Researcher: The binder, an antibody Fv, covers a patch of strands and adjoining loops on a pentapeptide repeat-containing protein from Enterobacteriaceae.

The target sequence is: MARNKKSKNAFSYNNRDVASRNFINKNFNKTHSYHSNFFQSKFTNTSFIGASLKWCNFTGSLFQSSLLRGVLFRGGSLRHVVFKECIINACDLDRCKTEGLMIDKCYIVREGANKSLI

The starting design is: VH: QVQLVQSGAEVRKPGASVTVSCKTSGYTFKSYSIVWVRQAPGQGLEWMGVIYALTGNTYFAQKFKGRVTLTRDTSTSTVFMELSSLRSDDTAIYYCARGAFIIASSYSTSSFEFWGQGTLVTVSS VL: DIVMTQSPLSLPVTPGEAASISCRSSQSLELIKGYNLLDWYLQKPGQSPQLLIYLASKRDTGVPHRFSGSGSGTEFTLKISRVEAEDVGVYYCMQNRRGYTFGQGTKVEIK

A model of the two together, with the target as the first chain:
């Protein structure tokens, strides 16, 4: 049984190796992480509202039951990523590598308020 | 700007088939699904099915399985809805709408922000 | 197999009056805690449907703030704080948690 810890925000990973990590019930809202390696990481019940994750490597990662609103992935890798039971709203996937990307039982809608590439 | 432009009104006899086209522009065709929704005169909206432009995969409401065929032509960014074995209660306005953003072959849902203008199909004896 | 039930089916209103439309689902529409997969659409006379509200409570681009959505689980409400003549039409809820199912529609008209 996981302890109910409050999500931590405002931390950014800049040019960091964060591979093979297991993030559960975390809050990455409005964080700015650039050029960071999240290779084969798992994000469960995790929130990314307004996060900037440009040029990050998510290759082989799993996003499960997670909230992604206004997320900037631009220029990163989503190769072999699985989004399962996620809400994906107004996310910028421009210039991302997407080979093998799987989206299963998600709700996906583009930007509802602003036509920017968020 | 995203546009969905449908083919013109059609009249058919019972037992025939009809094809309605939906030509898209203003976005990357293969990146999105297209849904079909119909509305009989004086009635509500009824979802019929979806086609994923990238893969050609389709999913249908149970009521329409076996009678509706959805196809696409990626070279013209156009989706086609064919309804066969027409009955008089198939008289309706048929709409296309842009569905979920999809890169992988899996089923997901969306909200319908962009709609075609509708195509009246009349089935009469 | 999710059934959507709207009430009322007909709603005559006086201009400037508030309006409230209910929508009930046969199964929970919550995908993630606090986030429900429920849309509201308006179809004005002679027009295609237009998206008003998504995720039960979030207004689409350009939708006036007099429209607000609320609710969770199986019960949802669309409110129009002050109805204007341009708000006439048929309002539909739609679930998008398991496929797509529209409610029957609520016809809003000026009396």
């Amino acid at each position: 049984m996981a302890r109910n810890k409050k999500s931590k925000n405002a931390f950014s990973y800049n040019n960091r190796d964060v591979a093979s990590r297991n993030f559960i019930n975390k809050n990455f809202n409005k964080t700015h992480s650039y050029h960071s390696n999240f290779f084969q990481s798992k994000f469960t019940n995790t929130s990314f509202i307004g996060a900037s994750l440009k040029w990050c490597n998510f290759t082989g990662s799993l996003f499960q039951s997670s909230l992604l609103r206004g997320v900037l992935f631009r220029g990163g890798s989503l190769r072999h990523v699985v989004f399962k039971e996620c809400i994906i709203n107004a996310c910028d996937l421009d210039r991302c590598k997407t080979e093998g990307l799987m989206i299963d039982k998600c709700y996906i809608v583009r930007e509802g308020a602003n036509k920017s590439l968020i | 700007q995203v546009q969905l432009v449908q083919s013109g009104a059609e009249v058919r006899k019972p037992g025939a088939s009809v094809t309605v086209s939906c030509k898209t522009s203003g976005y990357t065709f293969k990146s999105y699904s297209i849904v079909w929704v119909r509305q009989a005169p004086g009635q509500g909206l009824e979802w019929m099915g979806v086609i994923y432009a990238l893969t050609g995969n389709t999913y249908f409401a149970q009521k329409f399985k076996g009678r509706v065929t959805l196809t696409r032509d990626t070279s013209t960014s156009t989706v086609f809805m064919e309804l066969s074995s027409l009955r008089s209660d198939d008289t309706a306005i048929y709409y296309c709408a842009r569905g979920a953003f999809i890169i992988a072959s899996s089923y997901s849902t969306s909200s319908f922000e962009f709609w075609g203008q509708g195509t009246l199909v009349t089935v009469s004896s | 197999d999710i059934v959507m039930t709207q009430s009322p089916l007909s709603l005559p209103v006086t201009p400037g009056e508030a309006a409230s439309i209910s929508c009930r689902s046969s199964q929970s529409l919550e995908l993630i805690k606090g986030y429900n997969l429920l849309d509201w659409y308006l179809q004005k006379p002679g027009q295609s449907p237009q998206l008003l509200i998504y995720l039960a409570s979030k207004r689409d681009t350009g939708v006036p703030h007099r429209f607000s959505g609320s609710g969770s689980g199986t019960e949802f409400t669309l409110k129009i704080s002050r109805v204007e003549a341009e708000d006439v039409g048929v309002y539909y809820c739609m679930q998008n948690r398991r496929g797509y199912t529209f409610g029957q529609g609520t016809k809003v008209e000026i009396k």

Numbering runs sequentially along each chain, with no antibody scheme. How do the two fit together?

Modeller: CDR-H3 runs along target residues I103 to I108, while VL covers the side chains around target L67, I87 and Y107. The effect of each sequence change is inferred from modelling, so structures and outcomes alike are computed, not measured.

Researcher: VL L55, in CDR-L2, rests against target Y107. Is the L55R variant a weaker or stronger partner?

Modeller: Far weaker, by prediction, with no reliable placement on the target. A long, charged side chain probably suits this nonpolar contact poorly, and the nearby target R69 may repel it.

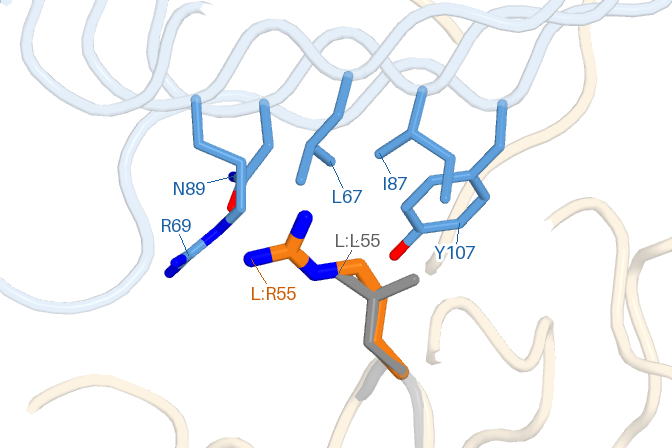
VL L55R laid onto the earlier pose near target R69, I87 and Y107, with the old side chain gray, the new one orange and target residues blue. These views use one predicted model apiece and draw its polar contacts as dashes; some don't hold up in repeat predictions, and the text doesn't count them.

Researcher: VH T109, in CDR-H3, makes backbone-to-backbone hydrogen bonds with target C106 and I108. Pick the word for T109W: stronger or weaker?

Modeller: Neither; predicted binding is about equal, so the starting design remains the current lead. Tryptophan keeps those bonds and leans on target K105 and C106, while VH F101 reaches target I108. The extra contact seems to add little to the backbone pairing.

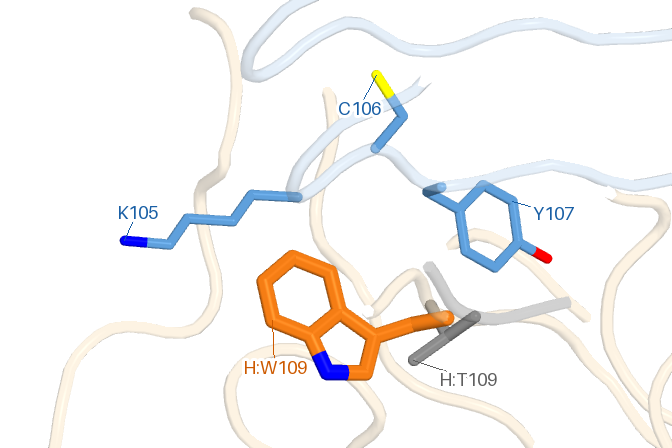
VH T109W beside target K105, C106 and Y107.

Researcher: VL L37, in CDR-L1, also touches target Y107. True or false: L37F would favor binding.

Modeller: False; it is predicted to disfavor binding heavily, and the complex has no dependable pose. Phenylalanine is nonpolar too, but its rigid ring may be too large for the space beside the tyrosine.

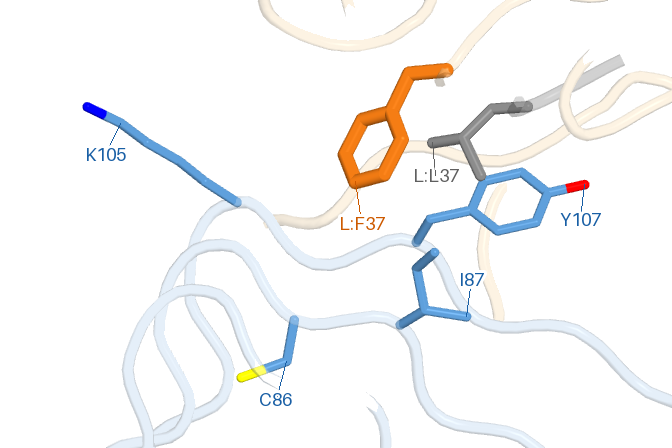
VL L37F near target I87, K105 and Y107.

Researcher: VH I102, in CDR-H3, has no consistent contact with the target. Is the binder improved by I102S?

Modeller: It appears so in the predictions, and this design becomes the current lead. Serine makes no consistent contact either, but VH A104 now meets target I103. The benefit is probably indirect, with a small polar residue letting the loop settle differently.

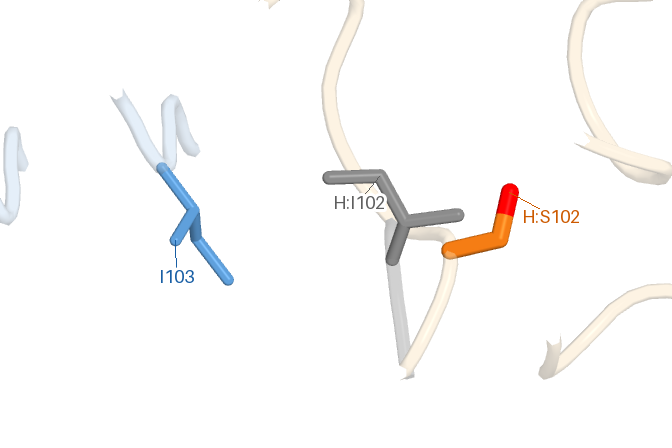
VH I102S with target I103.

Researcher: VH I103 lies against target T98 and L101. What would you expect from I103Y?

Modeller: Expect roughly unchanged binding, so the current lead stays. Tyrosine keeps both contacts and hydrogen-bonds to target T98, and VH F101 meets target I103. However, VH A104 loses target M102 and I103, and VL L31 loses target E85. The gains and losses may cancel.

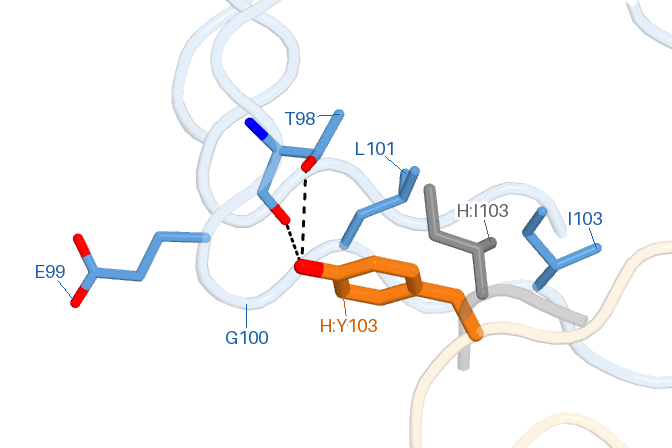
VH I103Y near target T98, L101 and I103.

Researcher: VL I32, in CDR-L1, nestles among target S65, S66, L67, C86 and I87. Does I32P improve or worsen binding?

Modeller: It worsens predicted binding greatly. Proline keeps only target L67 and I87, and across the interface VH A104 and S106 also lose contacts. Its short ring probably cannot fill the space isoleucine does, and may distort the loop.

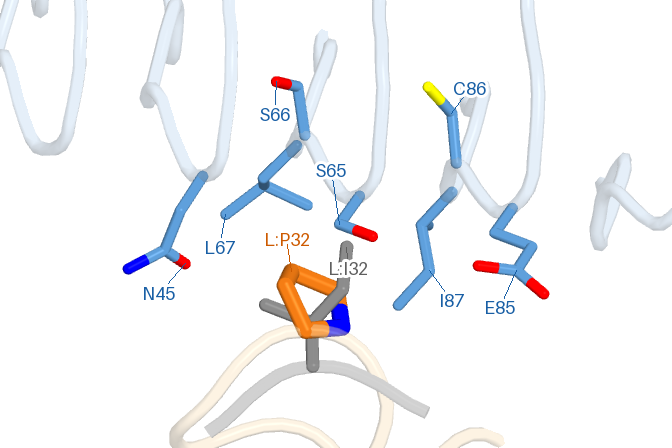
VL I32P among target S65, S66, L67, C86 and I87.

Researcher: VL D39, in CDR-L1, only grazes target Y107. Is the D39N variant a weaker or stronger partner?

Modeller: Much weaker, the prediction suggests, with no trustworthy binding arrangement. So slight a contact does not explain that. Asparagine is similar in size but neutral, so the carboxylate may help organize the antibody's own loops.

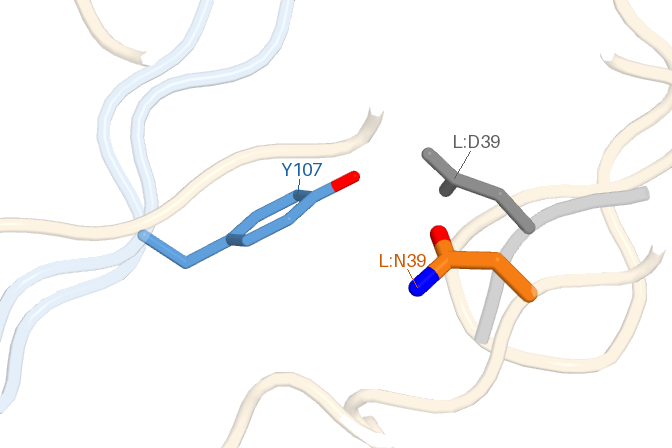
VL D39N beside target Y107.

Researcher: VH S110, in CDR-H3, hydrogen-bonds to the backbone of target I108. Stronger or weaker with S110R?

Modeller: Weaker by a wide margin in the model, which finds no convincing pose. Serine can bond to a backbone at very close range, where arginine probably has no room.

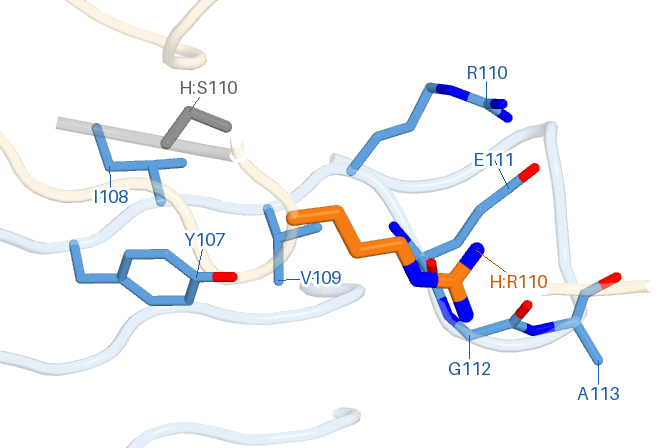
VH S110R laid onto the earlier pose near target I108, V109 and R110.

Researcher: True or false: S110K, replacing that same backbone-bonded VH serine, would favor binding.

Modeller: False; predicted binding again falls sharply and the placement is uncertain. Both replacements are long and positive, so I cannot separate crowding, charge and the loss of the hydroxyl as causes.

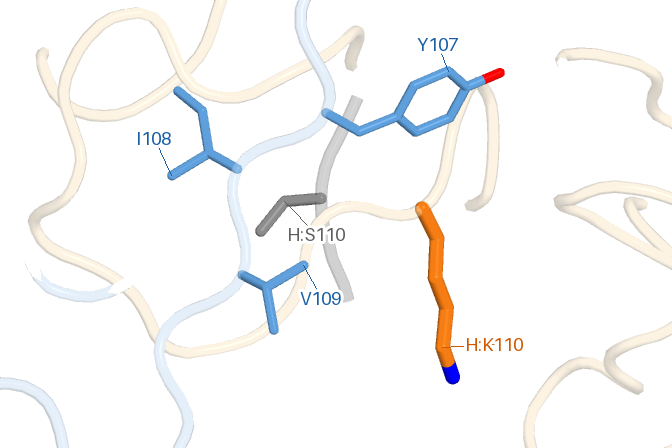
VH S110K beside target Y107, I108 and V109.

Researcher: Back to VH I103 and its contacts with target T98 and L101. Is the binder improved by I103W?

Modeller: It appears not; predicted binding hardly changes, and isoleucine stays. Tryptophan touches target L101 and I103 instead. VH S108 gains a bond to the target K105 backbone but loses contact with target I108, and VH A104 loses target M102. This position seems to accept large rings without profiting from them.

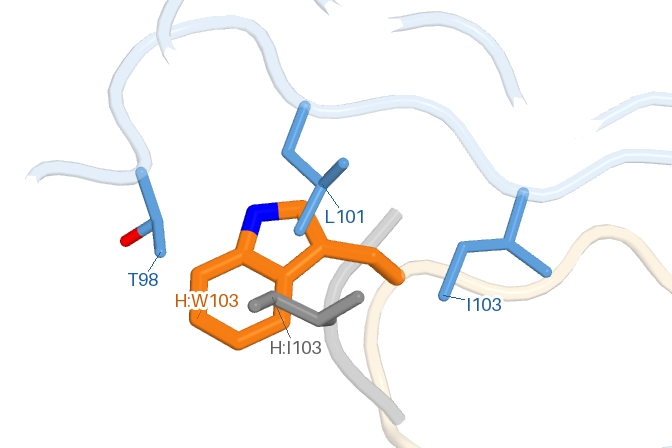
VH I103W near target T98, L101 and I103.

Researcher: VH S111, in CDR-H3, hydrogen-bonds to target Y107. What would you expect from S111G?

Modeller: Expect weaker binding, likely. Glycine bonds to the tyrosine through its backbone, and VL L31 gains target I87. But VH S108 and S110 lose their bonds to the target C106 and I108 backbones, and VH A104 loses target I103. Serine may hold this stretch in register better than flexible glycine does.

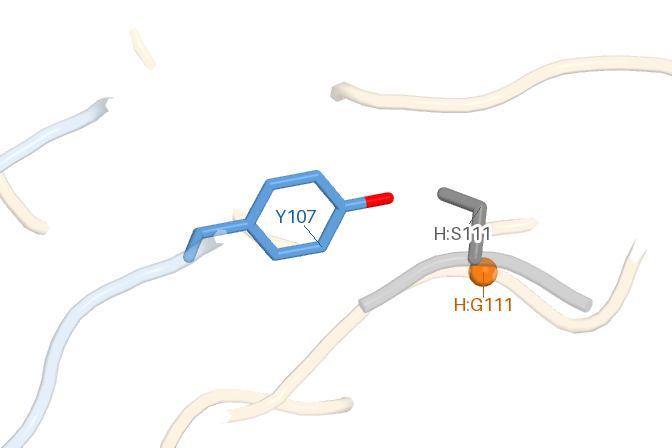
VH S111G beside target Y107.

Researcher: The binder's own Y107, in CDR-H3 of VH, makes a backbone-to-backbone bond with target K105. Does Y107D improve or worsen binding?

Modeller: It improves predicted binding, and this design becomes the current lead. Aspartate rests against target K105 without that bond, and sits near the like charge of target D104. Meanwhile VH S105 gains hydrogen bonds to target D104 and the target I103 backbone, and VH S108 bonds to the target K105 backbone. VH A104, S106 and S108 each give up a packing contact. The new bonds probably outweigh those losses and the repulsion, and the lysine's positive charge may help accommodate the acid.

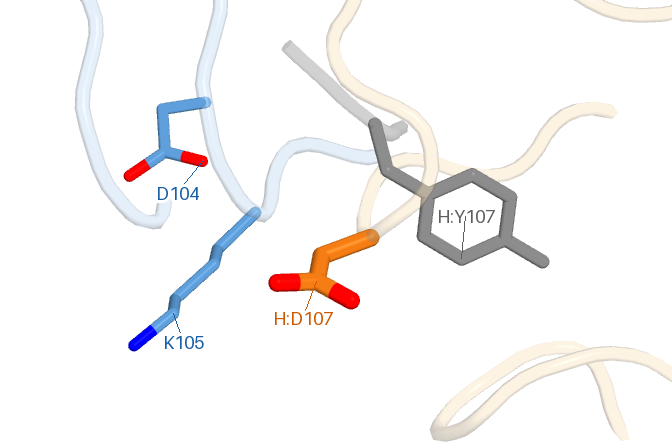
VH Y107D beside target D104 and K105.

Researcher: VH T109 still pairs with the backbone of target C106 and I108. Is the T109V variant a weaker or stronger partner?

Modeller: Weaker, according to the prediction. Valine keeps both bonds and adds contact with target Y107, so the contacts do not explain the drop. Losing the hydroxyl is not a full explanation either, since tryptophan is tolerated here, albeit in the starting design.

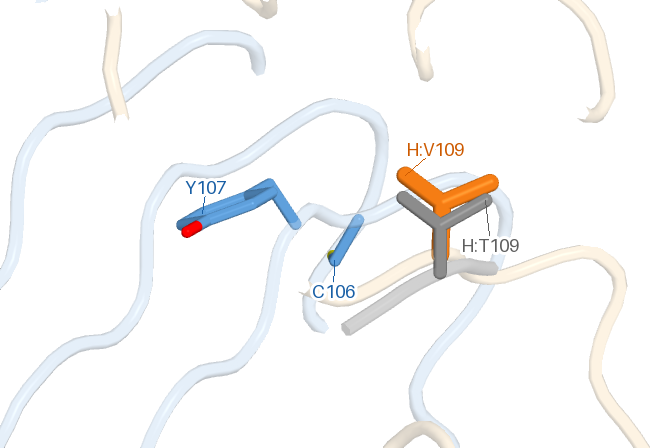
VH T109V beside target C106 and Y107.

Researcher: Return to VH S111 and its hydrogen bond to target Y107. Stronger or weaker with S111K?

Modeller: Weaker, as modelled. Lysine lies against target V109 and gives up the bond, while VL L55 loses contact with target I87. Together with the glycine result, this suggests the site prefers a short side chain with a hydroxyl.

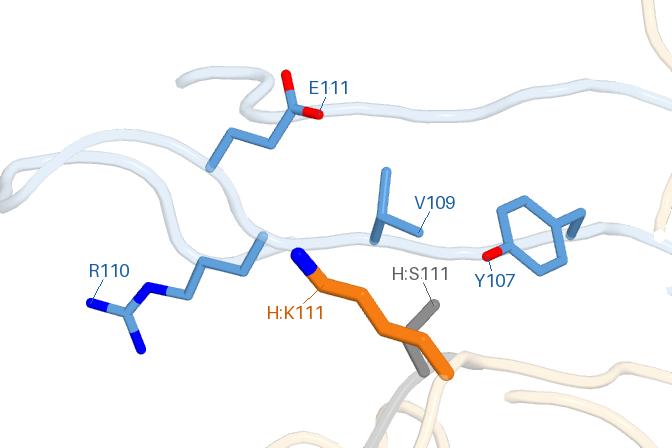
VH S111K near target Y107, V109 and R110.

Researcher: VH E113, in CDR-H3, just brushes target R110 and E111. True or false: E113Q would favor binding.

Modeller: False; predicted binding is essentially unaffected, so glutamate stays. Glutamine brushes only target R110. Charge probably matters little at such a marginal contact, with both a positive and a negative residue nearby.

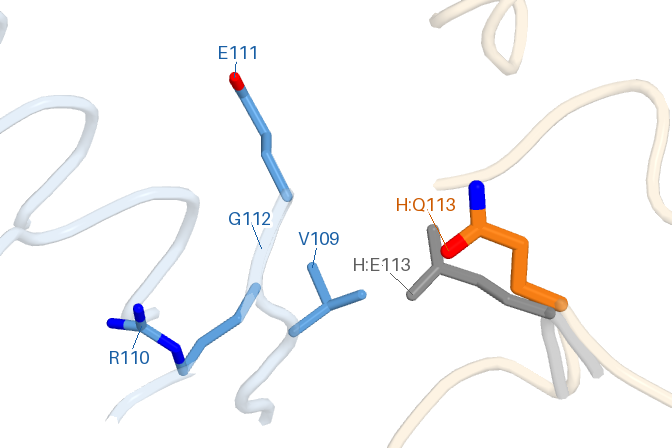
VH E113Q near target R110 and E111.

Researcher: Consider VL L37 again, against target Y107. Is the binder improved by L37P?

Modeller: It appears not; the prediction is about level, and the current lead keeps leucine. Proline maintains the tyrosine contact, and VH S105 adds a bond to the target I103 backbone. A compact nonpolar side chain seems sufficient here.

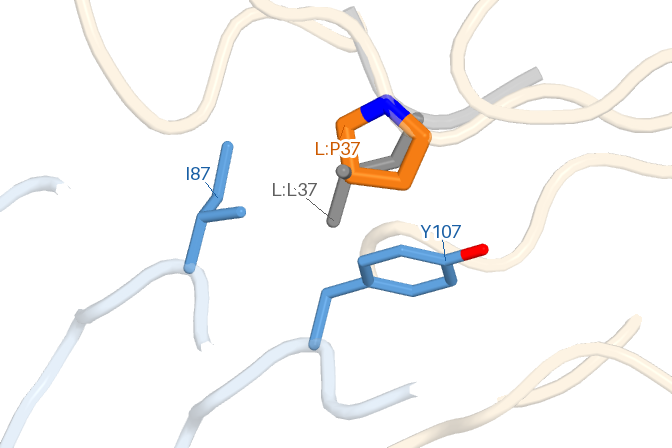
VL L37P near target I87 and Y107.

Researcher: And what would you expect from VL L37K, replacing that same leucine against target Y107?

Modeller: Expect much weaker binding. Lysine still touches the tyrosine, and VH S105 and E113 gain bonds to the backbones of target I103 and R110, respectively. But VH S110 loses its bond to the target I108 backbone. A charge is probably costly in this snug, nonpolar spot, and may disturb the neighboring CDR-H3.

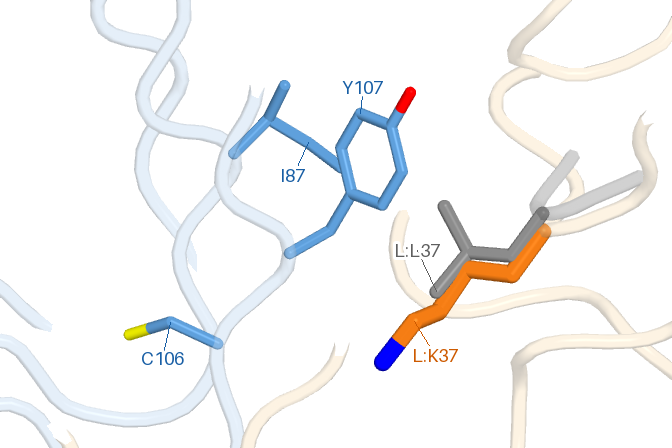
VL L37K near target I87, C106 and Y107.

Researcher: Which design is best overall?

Modeller: The one carrying VH I102S and Y107D, with VL unchanged. It is predicted to bind far better than the starting design, and its modelled interface is confident.

Its sequence is: VH: QVQLVQSGAEVRKPGASVTVSCKTSGYTFKSYSIVWVRQAPGQGLEWMGVIYALTGNTYFAQKFKGRVTLTRDTSTSTVFMELSSLRSDDTAIYYCARGAFSIASSDSTSSFEFWGQGTLVTVSS VL: DIVMTQSPLSLPVTPGEAASISCRSSQSLELIKGYNLLDWYLQKPGQSPQLLIYLASKRDTGVPHRFSGSGSGTEFTLKISRVEAEDVGVYYCMQNRRGYTFGQGTKVEIK

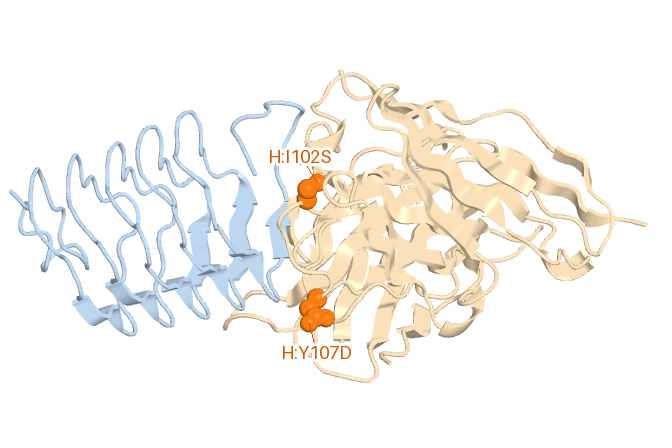
The whole final complex, with the target pale blue, the binder pale orange and the side chains that differ from the start as orange spheres.

Researcher: What does this target want from a binder?

Modeller: The predictions favor a CDR-H3 that hydrogen-bonds along the target backbone from I103 to I108, using small polar residues: serines at VH 105, 108 and 110, and threonine at VH 109. Serine at VH 111 bonds to the target Y107 side chain. Serine at VH 102 and aspartate at VH 107 are also favored, apparently through their neighbors' contacts.

In VL, they favor aliphatic side chains that fit closely: isoleucine at 32 against target S65 to L67, C86 and I87, leucine at 55, and leucine or proline at 37 against target Y107. Aspartate at VL 39 is worth keeping despite its slight contact.

They disfavor long positive side chains at VL 37 and 55 and VH 110 and 111, as well as phenylalanine at VL 37, proline at VL 32, valine at VH 109 and glycine at VH 111. Aromatic rings at VH 103, tryptophan at VH 109 and glutamine at VH 113 are tolerated, but bring no predicted gain.